# Changes to an antibody Fv against ThiS

The target was the bacterial sulfur carrier protein ThiS.

Target sequence: MVCVKVNGRQETLPENYTITQLLSQKELDASYVVVQLNFEIIERSLLSETILNEGDQLEILKFLGGG

Starting Fv, numbered sequentially along each chain: VH: QVQLVQSGAEVKKPGSSVKVSCKASGGTSDYYAITWVRQAPGQGLEYLGFIMMVDGFSTYNEKFKGRVTITADKSTSTAYMELSSLRSEDTAVYYCARNDPLKTGENYNTEVWGQGTMVTVSS VL: DVVMTQSPLSLPVTLGQPASISCRSSQSLLDLNGDNYLNWFQQRPGQSPRRLIYKASIRDSGVPDRFSGSGSGTDFTLKISRVEAEDVGVYYCMQRRHRPLTFGQGTKLEIK

Predicted starting complex, target first:
């Protein structure tokens, strides 16, 4: 288990957990979000390959559902 | 204040293509999306597609799959919607709308609409 | 596609009286966080649409407080507590929970 901060809240995730898996767990459509990992935008082609590590800070910017 | 200015009215023949522009001005961020919506005369609103300006990723209403292309030029803050294989039922006012994302801890965002672009398809 | 059904489609109202518009979705618009992804728009004659309400109940900036939204899941209501002459136009609900984004048919509000 690893601890990451997602949108300002601590979350405990399985080891080797990808950003794509996190979006799926949250029922978020990747087509309508932009993800920042440690203050850098992650390319969409890399979401399924990017593993979340202990101490990572993730910001999910949602364009669907807010406006 | 953010403003969206669209390109001018167009008259097109069936089978041709149209490309409508939507230029954003007055904003401070490229963390926004442009949504394209149309309205046939006397009818309601219909969603066409959506583009995130930060990375140029676009999604489309499957109804228009293969006919609509939505692109962006980040350097000019301009989004484009191109509709091909035009038919008379594509006669409509085409609108762009800007949506900013919800940030953590915020309960509001802004939404701004362009003035609309009339596209008339007639033989 | 999620079907958004508005009623009534035509709404004549006496100036100063309340108005109420119903919007029903064919699927729930509620997310895991309890947010309802339902927006209300106003389109005055000859103008672009304007968002009035988002997340079912939150008024957009600059929208008068006589406009209020309520409801959850599949049933939503827009209310105008006292209709003014400037409220004439067509009102649309729109869902942003499911692909593709879909609008209701519109409700034309007129002063009788």
């Amino acid at each position: 288990m690893v601890c990451v901060k997602v949108n300002g809240r601590q979350e405990t995730l399985p080891e080797n957990y990808t950003i794509t898996q996190l979006l799926s767990q949250k029922e978020l459509d990747a087509s309508y979000v932009v993800v920042q990992l440690n203050f850098e935008i992650i390319e969409r082609s890399l979401l399924s390959e990017t593993i979340l590590n202990e101490g990572d800070q993730l910001e999910i910017l949602k364009f669907l559902g807010g406006g | 204040q953010v403003q969206l200015v669209q390109s001018g009215a167009e008259v097109k023949k069936p089978g041709s293509s149209v490309k409508v522009s939507c230029k954003a001005s007055g904003g401070t961020s490229d963390y926004y999306a442009i949504t394209w919506v149309r309205q046939a005369p006397g009818q309601g609103l219909e969603y066409l597609g959506f583009i995130m300006m930060v990375d140029g990723f676009s999604t489309y209403n499957e109804k228009f799959k293969g006919r609509v292309t939505i692109t962006a030029d980040k350097s000019t803050s301009t989004a484009y919607m191109e509709l091909s294989s035009l038919r008379s039922e594509d006669t409509a006012v085409y609108y762009c709308a800007r949506n900013d994302p919800l940030k953590t801890g915020e309960n509001y965002n802004t939404e701004v609409w362009g003035q609309g672009t009339m596209v008339t398809v007639s033989s | 596609d999620v079907v958004m059904t508005q009623s009534p489609l035509s709404l004549p109202v006496t100036l100063g009286q309340p108005a109420s518009i119903s919007c029903r979705s064919s699927q729930s618009l509620l997310d895991l966080n309890g947010d309802n992804y339902l927006n209300w728009f106003q389109q005055r004659p000859g103008q672009s649409p304007r968002r009035l309400i988002y997340k079912a109940s939150i008024r957009d900036s600059g929208v008068p407080d006589r406009f209020s939204g309520s409801g959850s899941g599949t049933d939503f209501t827009l209310k105008i507590s006292r209709v003014e002459a400037e409220d004439v136009g067509v009102y649309y609900c729109m869902q942003r929970r499911h692909r593709p984004l879909t609008f209701g048919q519109g409700t034309k509000l007129e002063i009788k």

All structures and binding effects described here were computed predictions, not laboratory measurements.

Mutant 1. Following heavy-chain P101L and T104Y, the target was predicted to be bound better than by the starting design. The proline had rested against target L61 and F63; leucine kept both and also reached V34 and K62. Tyrosine gave up the threonine's hydrogen bond to target E59 but lay against N7, G8 and E59. Fuller coverage by the larger side chains probably helped, although neither change was tested alone. This mutant became the current lead.

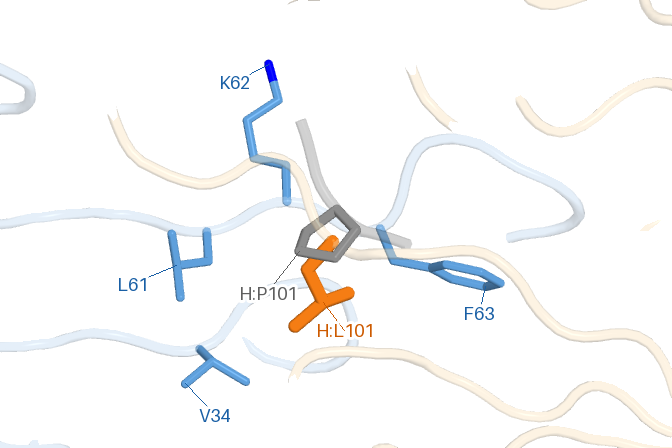
Heavy-chain P101L, with the old side chain in gray, the new one in orange, and target V34, L61, K62 and F63 in blue. Only one of the repeated predictions is pictured each time, with dashes for its possible hydrogen bonds; the text follows the consensus of the predictions, so the two can differ.

Mutant 2. When heavy-chain L101V and light-chain L101V were modeled, the complex was destabilized relative to the current lead. The heavy-chain valine fell short of target V34 and K62, whereas the light-chain residue only grazed target Y32 in either form. The shorter reach on the heavy chain was thus the likelier cause. Neither change was kept.

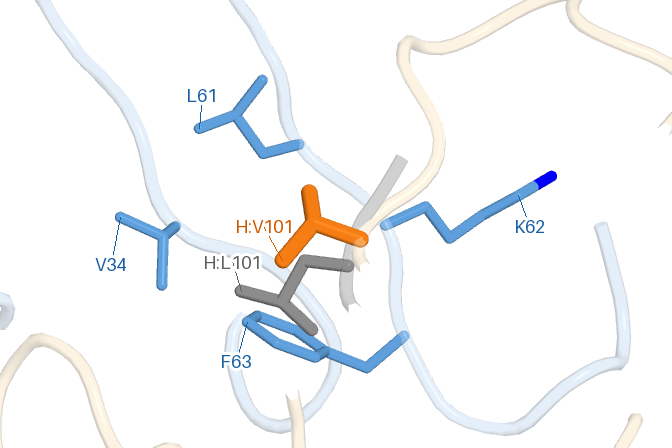
Heavy-chain L101V beside target V34, L61, K62 and F63.

Mutant 3. Light-chain R96T, compared with the current lead, produced tighter predicted binding. Arginine had contacted target L64 and G67, with a hydrogen bond to the G67 backbone. Threonine bonded to the L64 backbone instead and nestled against L64 and G65, while light-chain Y54 and L101 gained contact with target L64 and F63, respectively. A short polar side chain apparently suited the target's glycine-rich tail better. The change was carried forward.

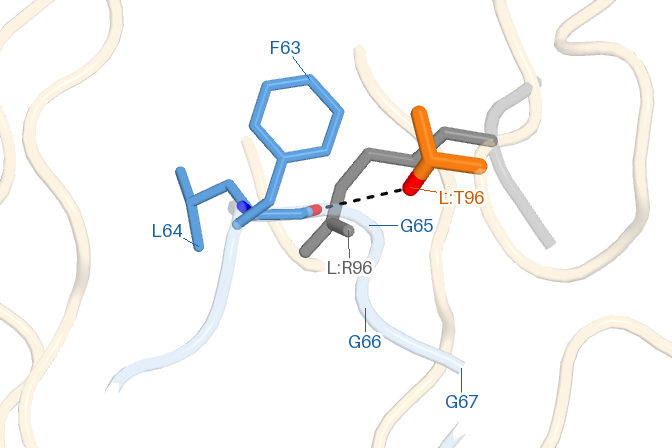
Light-chain R96T beside target residues F63 through G67.

Mutant 4. Following heavy-chain F50M and V54Y, the target was predicted to be bound far worse than by the current lead. Methionine preserved the phenylalanine's contacts with target Y32 and F63. Tyrosine retained target I41 but lost V34, and heavy-chain M52 lost target V33 and V34. The bulky ring may have displaced the loop from this hydrophobic patch, though the methionine could also have contributed. Both changes were discarded.

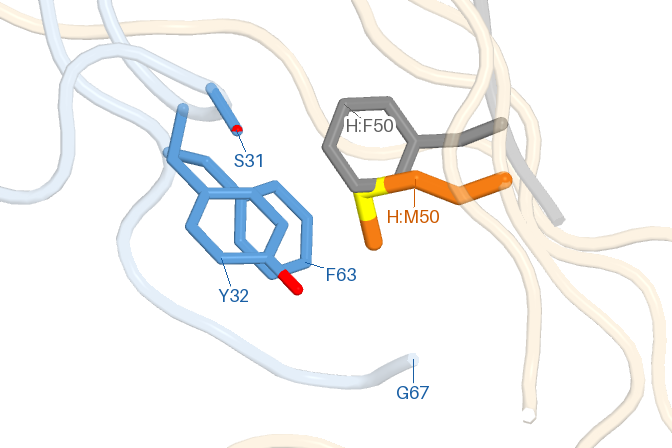
Heavy-chain F50M with target S31, Y32, F63 and G67.

Mutant 5. When heavy-chain N99L and Y104N were modeled, the complex was strongly destabilized. Leucine packed against target F63 and L64, where asparagine had only brushed F63. The new asparagine at 104 stayed beside target N7, but the main-chain hydrogen bond to I60 disappeared, as did some light-chain contacts with target L64 and G65. These losses seemed to outweigh the added packing, and the current lead stood.

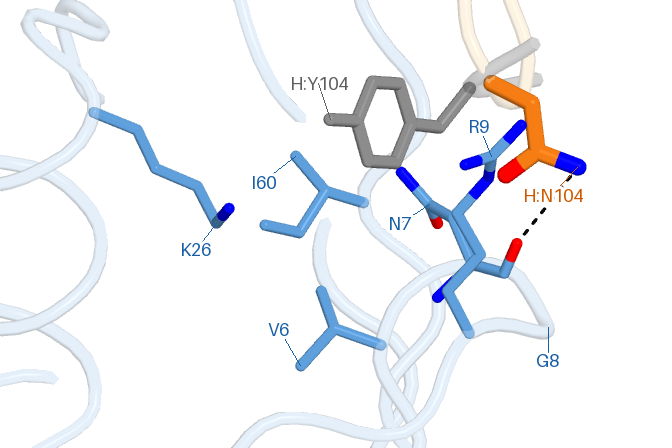
Heavy-chain Y104N near target N7, G8, K26 and I60.

Mutant 6. Heavy-chain F50Y with light-chain Y37L produced looser predicted binding than the current lead. The new tyrosine kept its ring against target Y32 and F63 and added hydrogen bonds to the S31 and Y32 backbone. Leucine, however, traded a hydrogen bond to target K62 for contact with G67, and heavy-chain V54 and L101 lost target I41 and L61, respectively. The new bonds apparently did not repay these losses, and the pair was dropped.

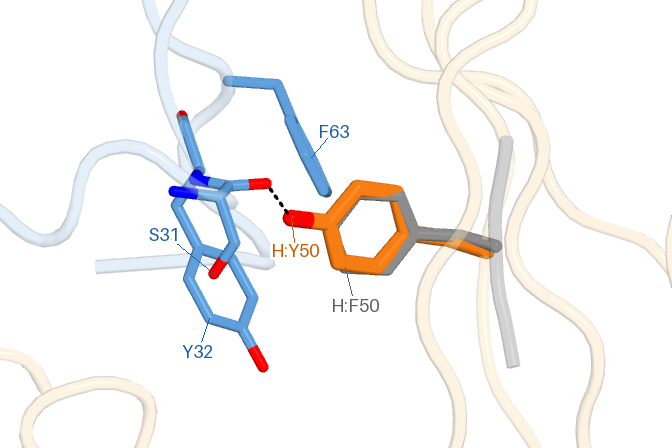
Heavy-chain F50Y with target S31, Y32 and F63.

Mutant 7. Following heavy-chain F57H and L102E, the target was predicted to be bound better than by the current lead. Histidine lay against target S31 and R44, as phenylalanine had. Glutamate preserved the main-chain hydrogen bond to target K62, and its packing shifted from L64 to K62. A negative charge near that lysine may have been favorable, although no salt bridge appeared and the two effects could not be separated. Both changes joined the lead.

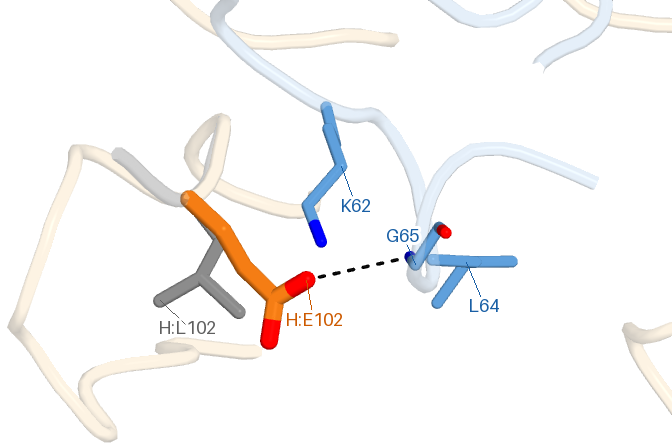
Heavy-chain L102E beside target K62, L64 and G65.

Mutant 8. When heavy-chain T35L and E102M were modeled, the complex was destabilized. Threonine had skimmed target F63, whereas leucine made no lasting contact. Methionine retained the main-chain bond to target K62 but packed against L64 instead, while light-chain T96 shifted its packing from target L64 to G65. Either the lost charge or the added bulk at 35 could have been responsible. The current lead was retained.

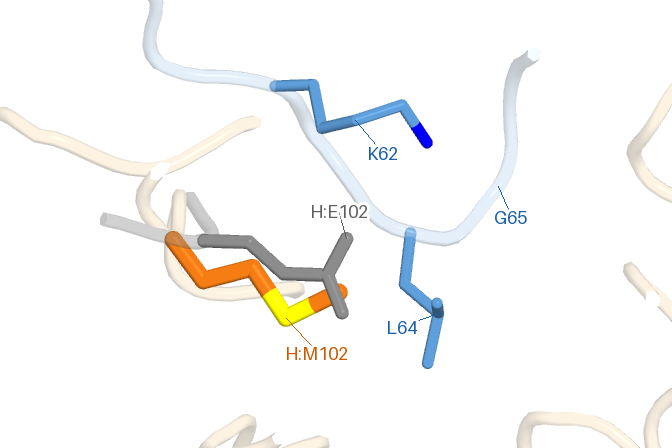
Heavy-chain E102M beside target K62, L64 and G65.

Mutant 9. Heavy-chain Y31T and E102F, compared with the current lead, produced looser predicted binding. Tyrosine had hydrogen-bonded to target Q36 and covered I41 and L61; threonine held none of them. Phenylalanine kept the interactions with target K62 and added L64 and G67, but light-chain T96 lost its bond to the target L64 backbone. The added ring seemingly could not offset the losses, and neither change was adopted.

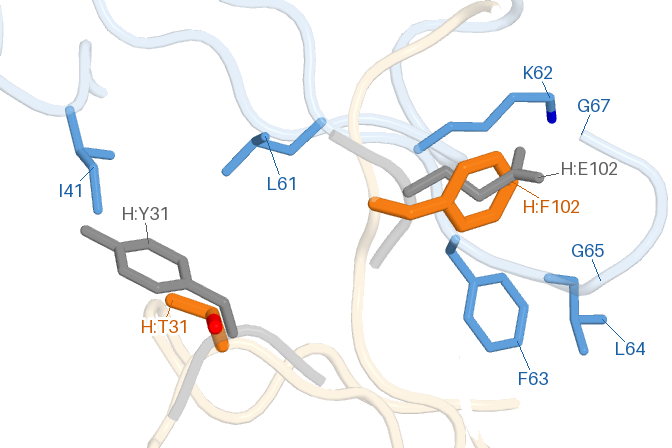
Heavy-chain E102F and Y31T with target I41, L61, K62, L64 and G67.

Mutant 10. Following heavy-chain F50Q and N99I, the target was expected to be bound far worse than by the current lead. Both new residues still met target F63, but glutamine lost Y32 and isoleucine lost L64. Other binder residues took up contact with those two, while the salt bridge from light-chain R99 to target D29 broke. A polar amide was plausibly a poor partner for two aromatic rings, though the isoleucine may have shared the blame. The mutant was set aside.

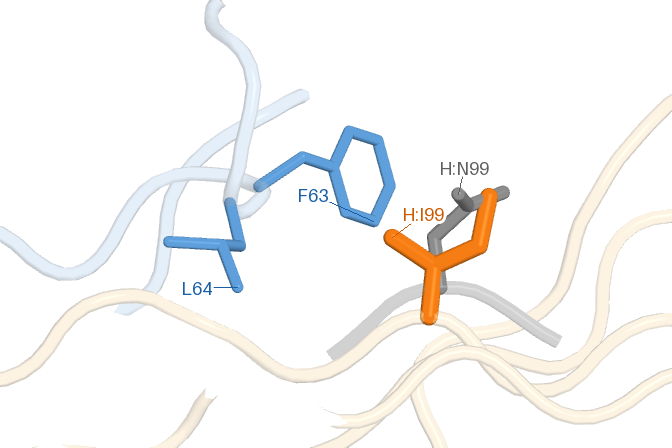
Heavy-chain N99I with target F63 and L64.

Mutant 11. When heavy-chain Y31L and Y104L were modeled, the stability of the complex was essentially unaffected. Leucine at 31 lost the hydrogen bond to target Q36 and only grazed V34, I41 and L61. At 104, where tyrosine had contacted just target N7, leucine also reached K26, L28, I60 and K62 and formed a main-chain bond with I60. A gain at one site may have canceled a loss at the other. The current lead stayed in place.

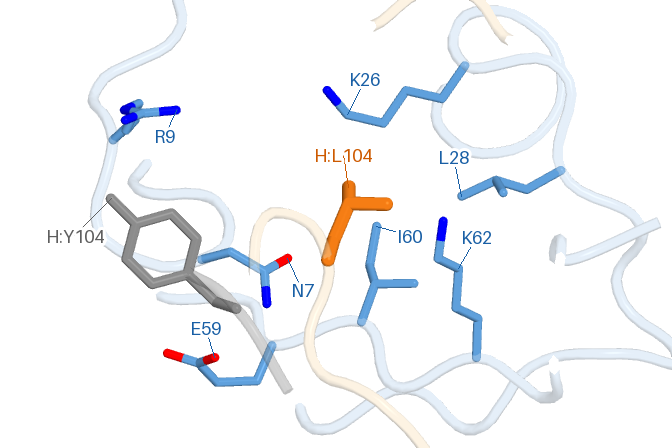
Heavy-chain Y104L among target N7, K26, L28, I60 and K62.

Mutant 12. Heavy-chain D55S produced looser predicted binding than the current lead. Aspartate had formed a salt bridge with target R44, whereas the short, neutral serine found no consistent partner. Heavy-chain H57 gained a hydrogen bond to that arginine, but this apparently could not replace the charge pair. The aspartate was kept.

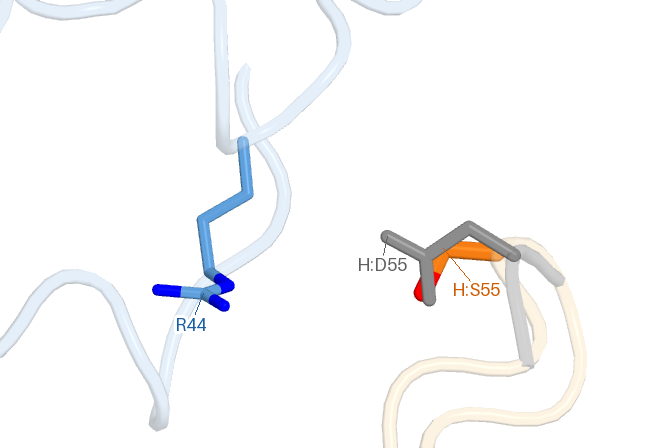
Heavy-chain D55S beside target R44.

Mutant 13. Following heavy-chain Y104K and light-chain L101A, the target was predicted to be bound worse than by the current lead. Lysine lost the tyrosine's contact with target N7 and settled nowhere else on the target. Alanine gave up the leucine's packing against target Y32 and merely brushed G66 and G67. Both changes removed nonpolar surface, which probably accounted for the decline, and neither was carried forward.

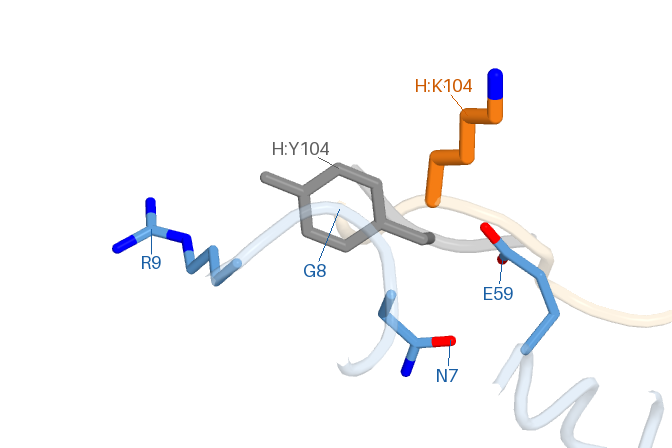
Heavy-chain Y104K near target N7, G8, R9 and E59.

Mutant 14. When heavy-chain F50L and light-chain Y37N were modeled, the complex was about as stable as before. Leucine maintained contact with target Y32 and F63, suggesting that an aromatic ring was not essential there. Asparagine lost the tyrosine's bond to the target G65 backbone, and the light-chain bonds to target L64 and D29 also disappeared. New hydrogen bonds, from heavy-chain T59 to target Y32 and from light-chain R99 to the target F63 backbone, may have compensated. The current lead was unchanged.

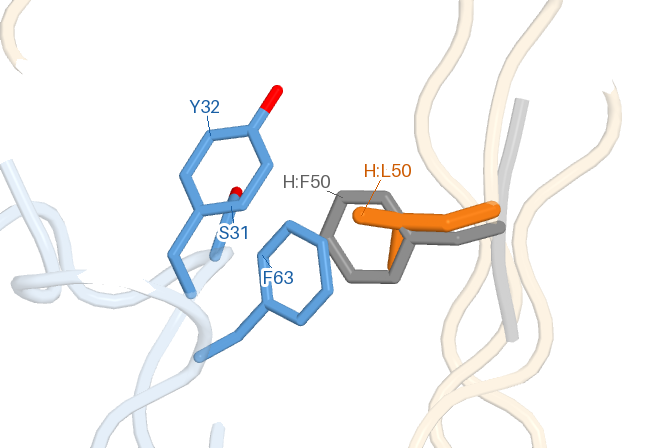
Heavy-chain F50L with target S31, Y32 and F63.

Mutant 15. Light-chain R97Y, compared with the current lead, produced looser predicted binding. Arginine had made a salt bridge with target E27 and a hydrogen bond to the G67 backbone. Tyrosine made neither and scarcely reached E27, suggesting that this site needed a long, positively charged side chain. The arginine remained.

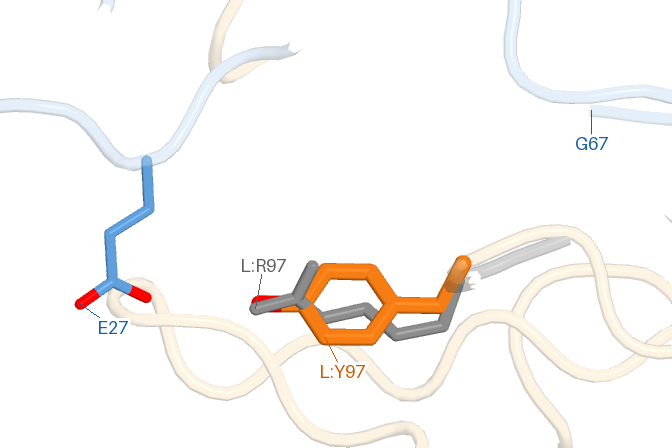
Light-chain R97Y with target E27 and G67.

Mutant 16. Following heavy-chain D55Y and L101Q, the target was predicted to be bound worse than by the current lead. Tyrosine spread over target V34, I41 and R44 and bonded to the V35 and I42 backbone, but forfeited the salt bridge to R44. Glutamine lost the leucine's contacts with target V34 and K62, and light-chain R99 lost its salt bridge to target D29. The new contacts were presumably worth less than those surrendered, and both changes were rejected.

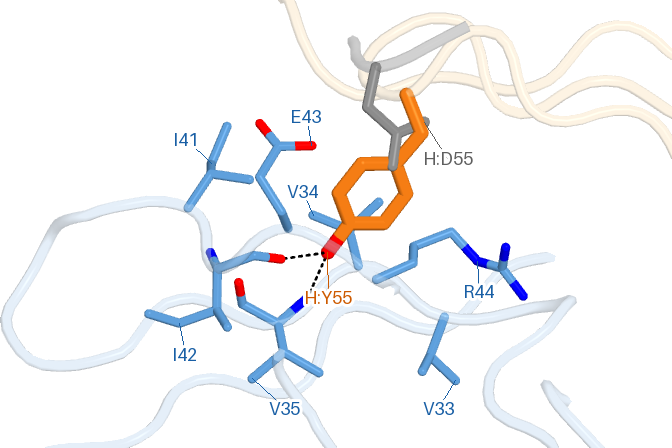
Heavy-chain D55Y among target V34, V35, I41, I42 and R44.

The best design overall was mutant 7, which carried heavy-chain F57H, P101L, L102E and T104Y together with light-chain R96T. It was predicted to bind far better than the starting design, and its interface was modeled with confidence.

Final sequence: VH: QVQLVQSGAEVKKPGSSVKVSCKASGGTSDYYAITWVRQAPGQGLEYLGFIMMVDGHSTYNEKFKGRVTITADKSTSTAYMELSSLRSEDTAVYYCARNDLEKYGENYNTEVWGQGTMVTVSS VL: DVVMTQSPLSLPVTLGQPASISCRSSQSLLDLNGDNYLNWFQQRPGQSPRRLIYKASIRDSGVPDRFSGSGSGTDFTLKISRVEAEDVGVYYCMQTRHRPLTFGQGTKLEIK

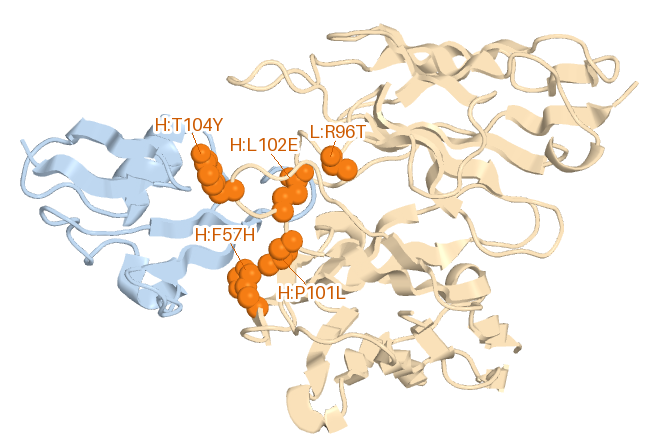
The whole final complex, with the target in pale blue, the binder in pale orange, and side chains that differ from the start as orange spheres.

Taken together, the predictions favored a hydrophobic center covering target Y32, V34, L61 and F63. Leucine suited heavy-chain position 101, and phenylalanine or leucine served at 50, supported by heavy-chain M52 and V54. Toward the edges, the preferred designs had tyrosine at heavy-chain 31, tyrosine or leucine at 104, and histidine at 57 together with glutamate at 102, whose backbone paired with target K62. These preferences came from paired changes and were therefore tentative. Single changes gave clearer support for heavy-chain D55 opposite target R44, light-chain R97 opposite target E27, and a small hydrogen-bonding threonine at light-chain 96 beside the target L64 backbone.

The predictions disfavored breaking either of those salt bridges. Less certainly, they argued against glutamine at heavy-chain 50 or 101, valine at 101, a bulky ring at 54, branched hydrophobic residues at 99, and asparagine or lysine at 104. Extra contacts were generally not favored when they came at the expense of the hydrophobic center or those two charge pairs.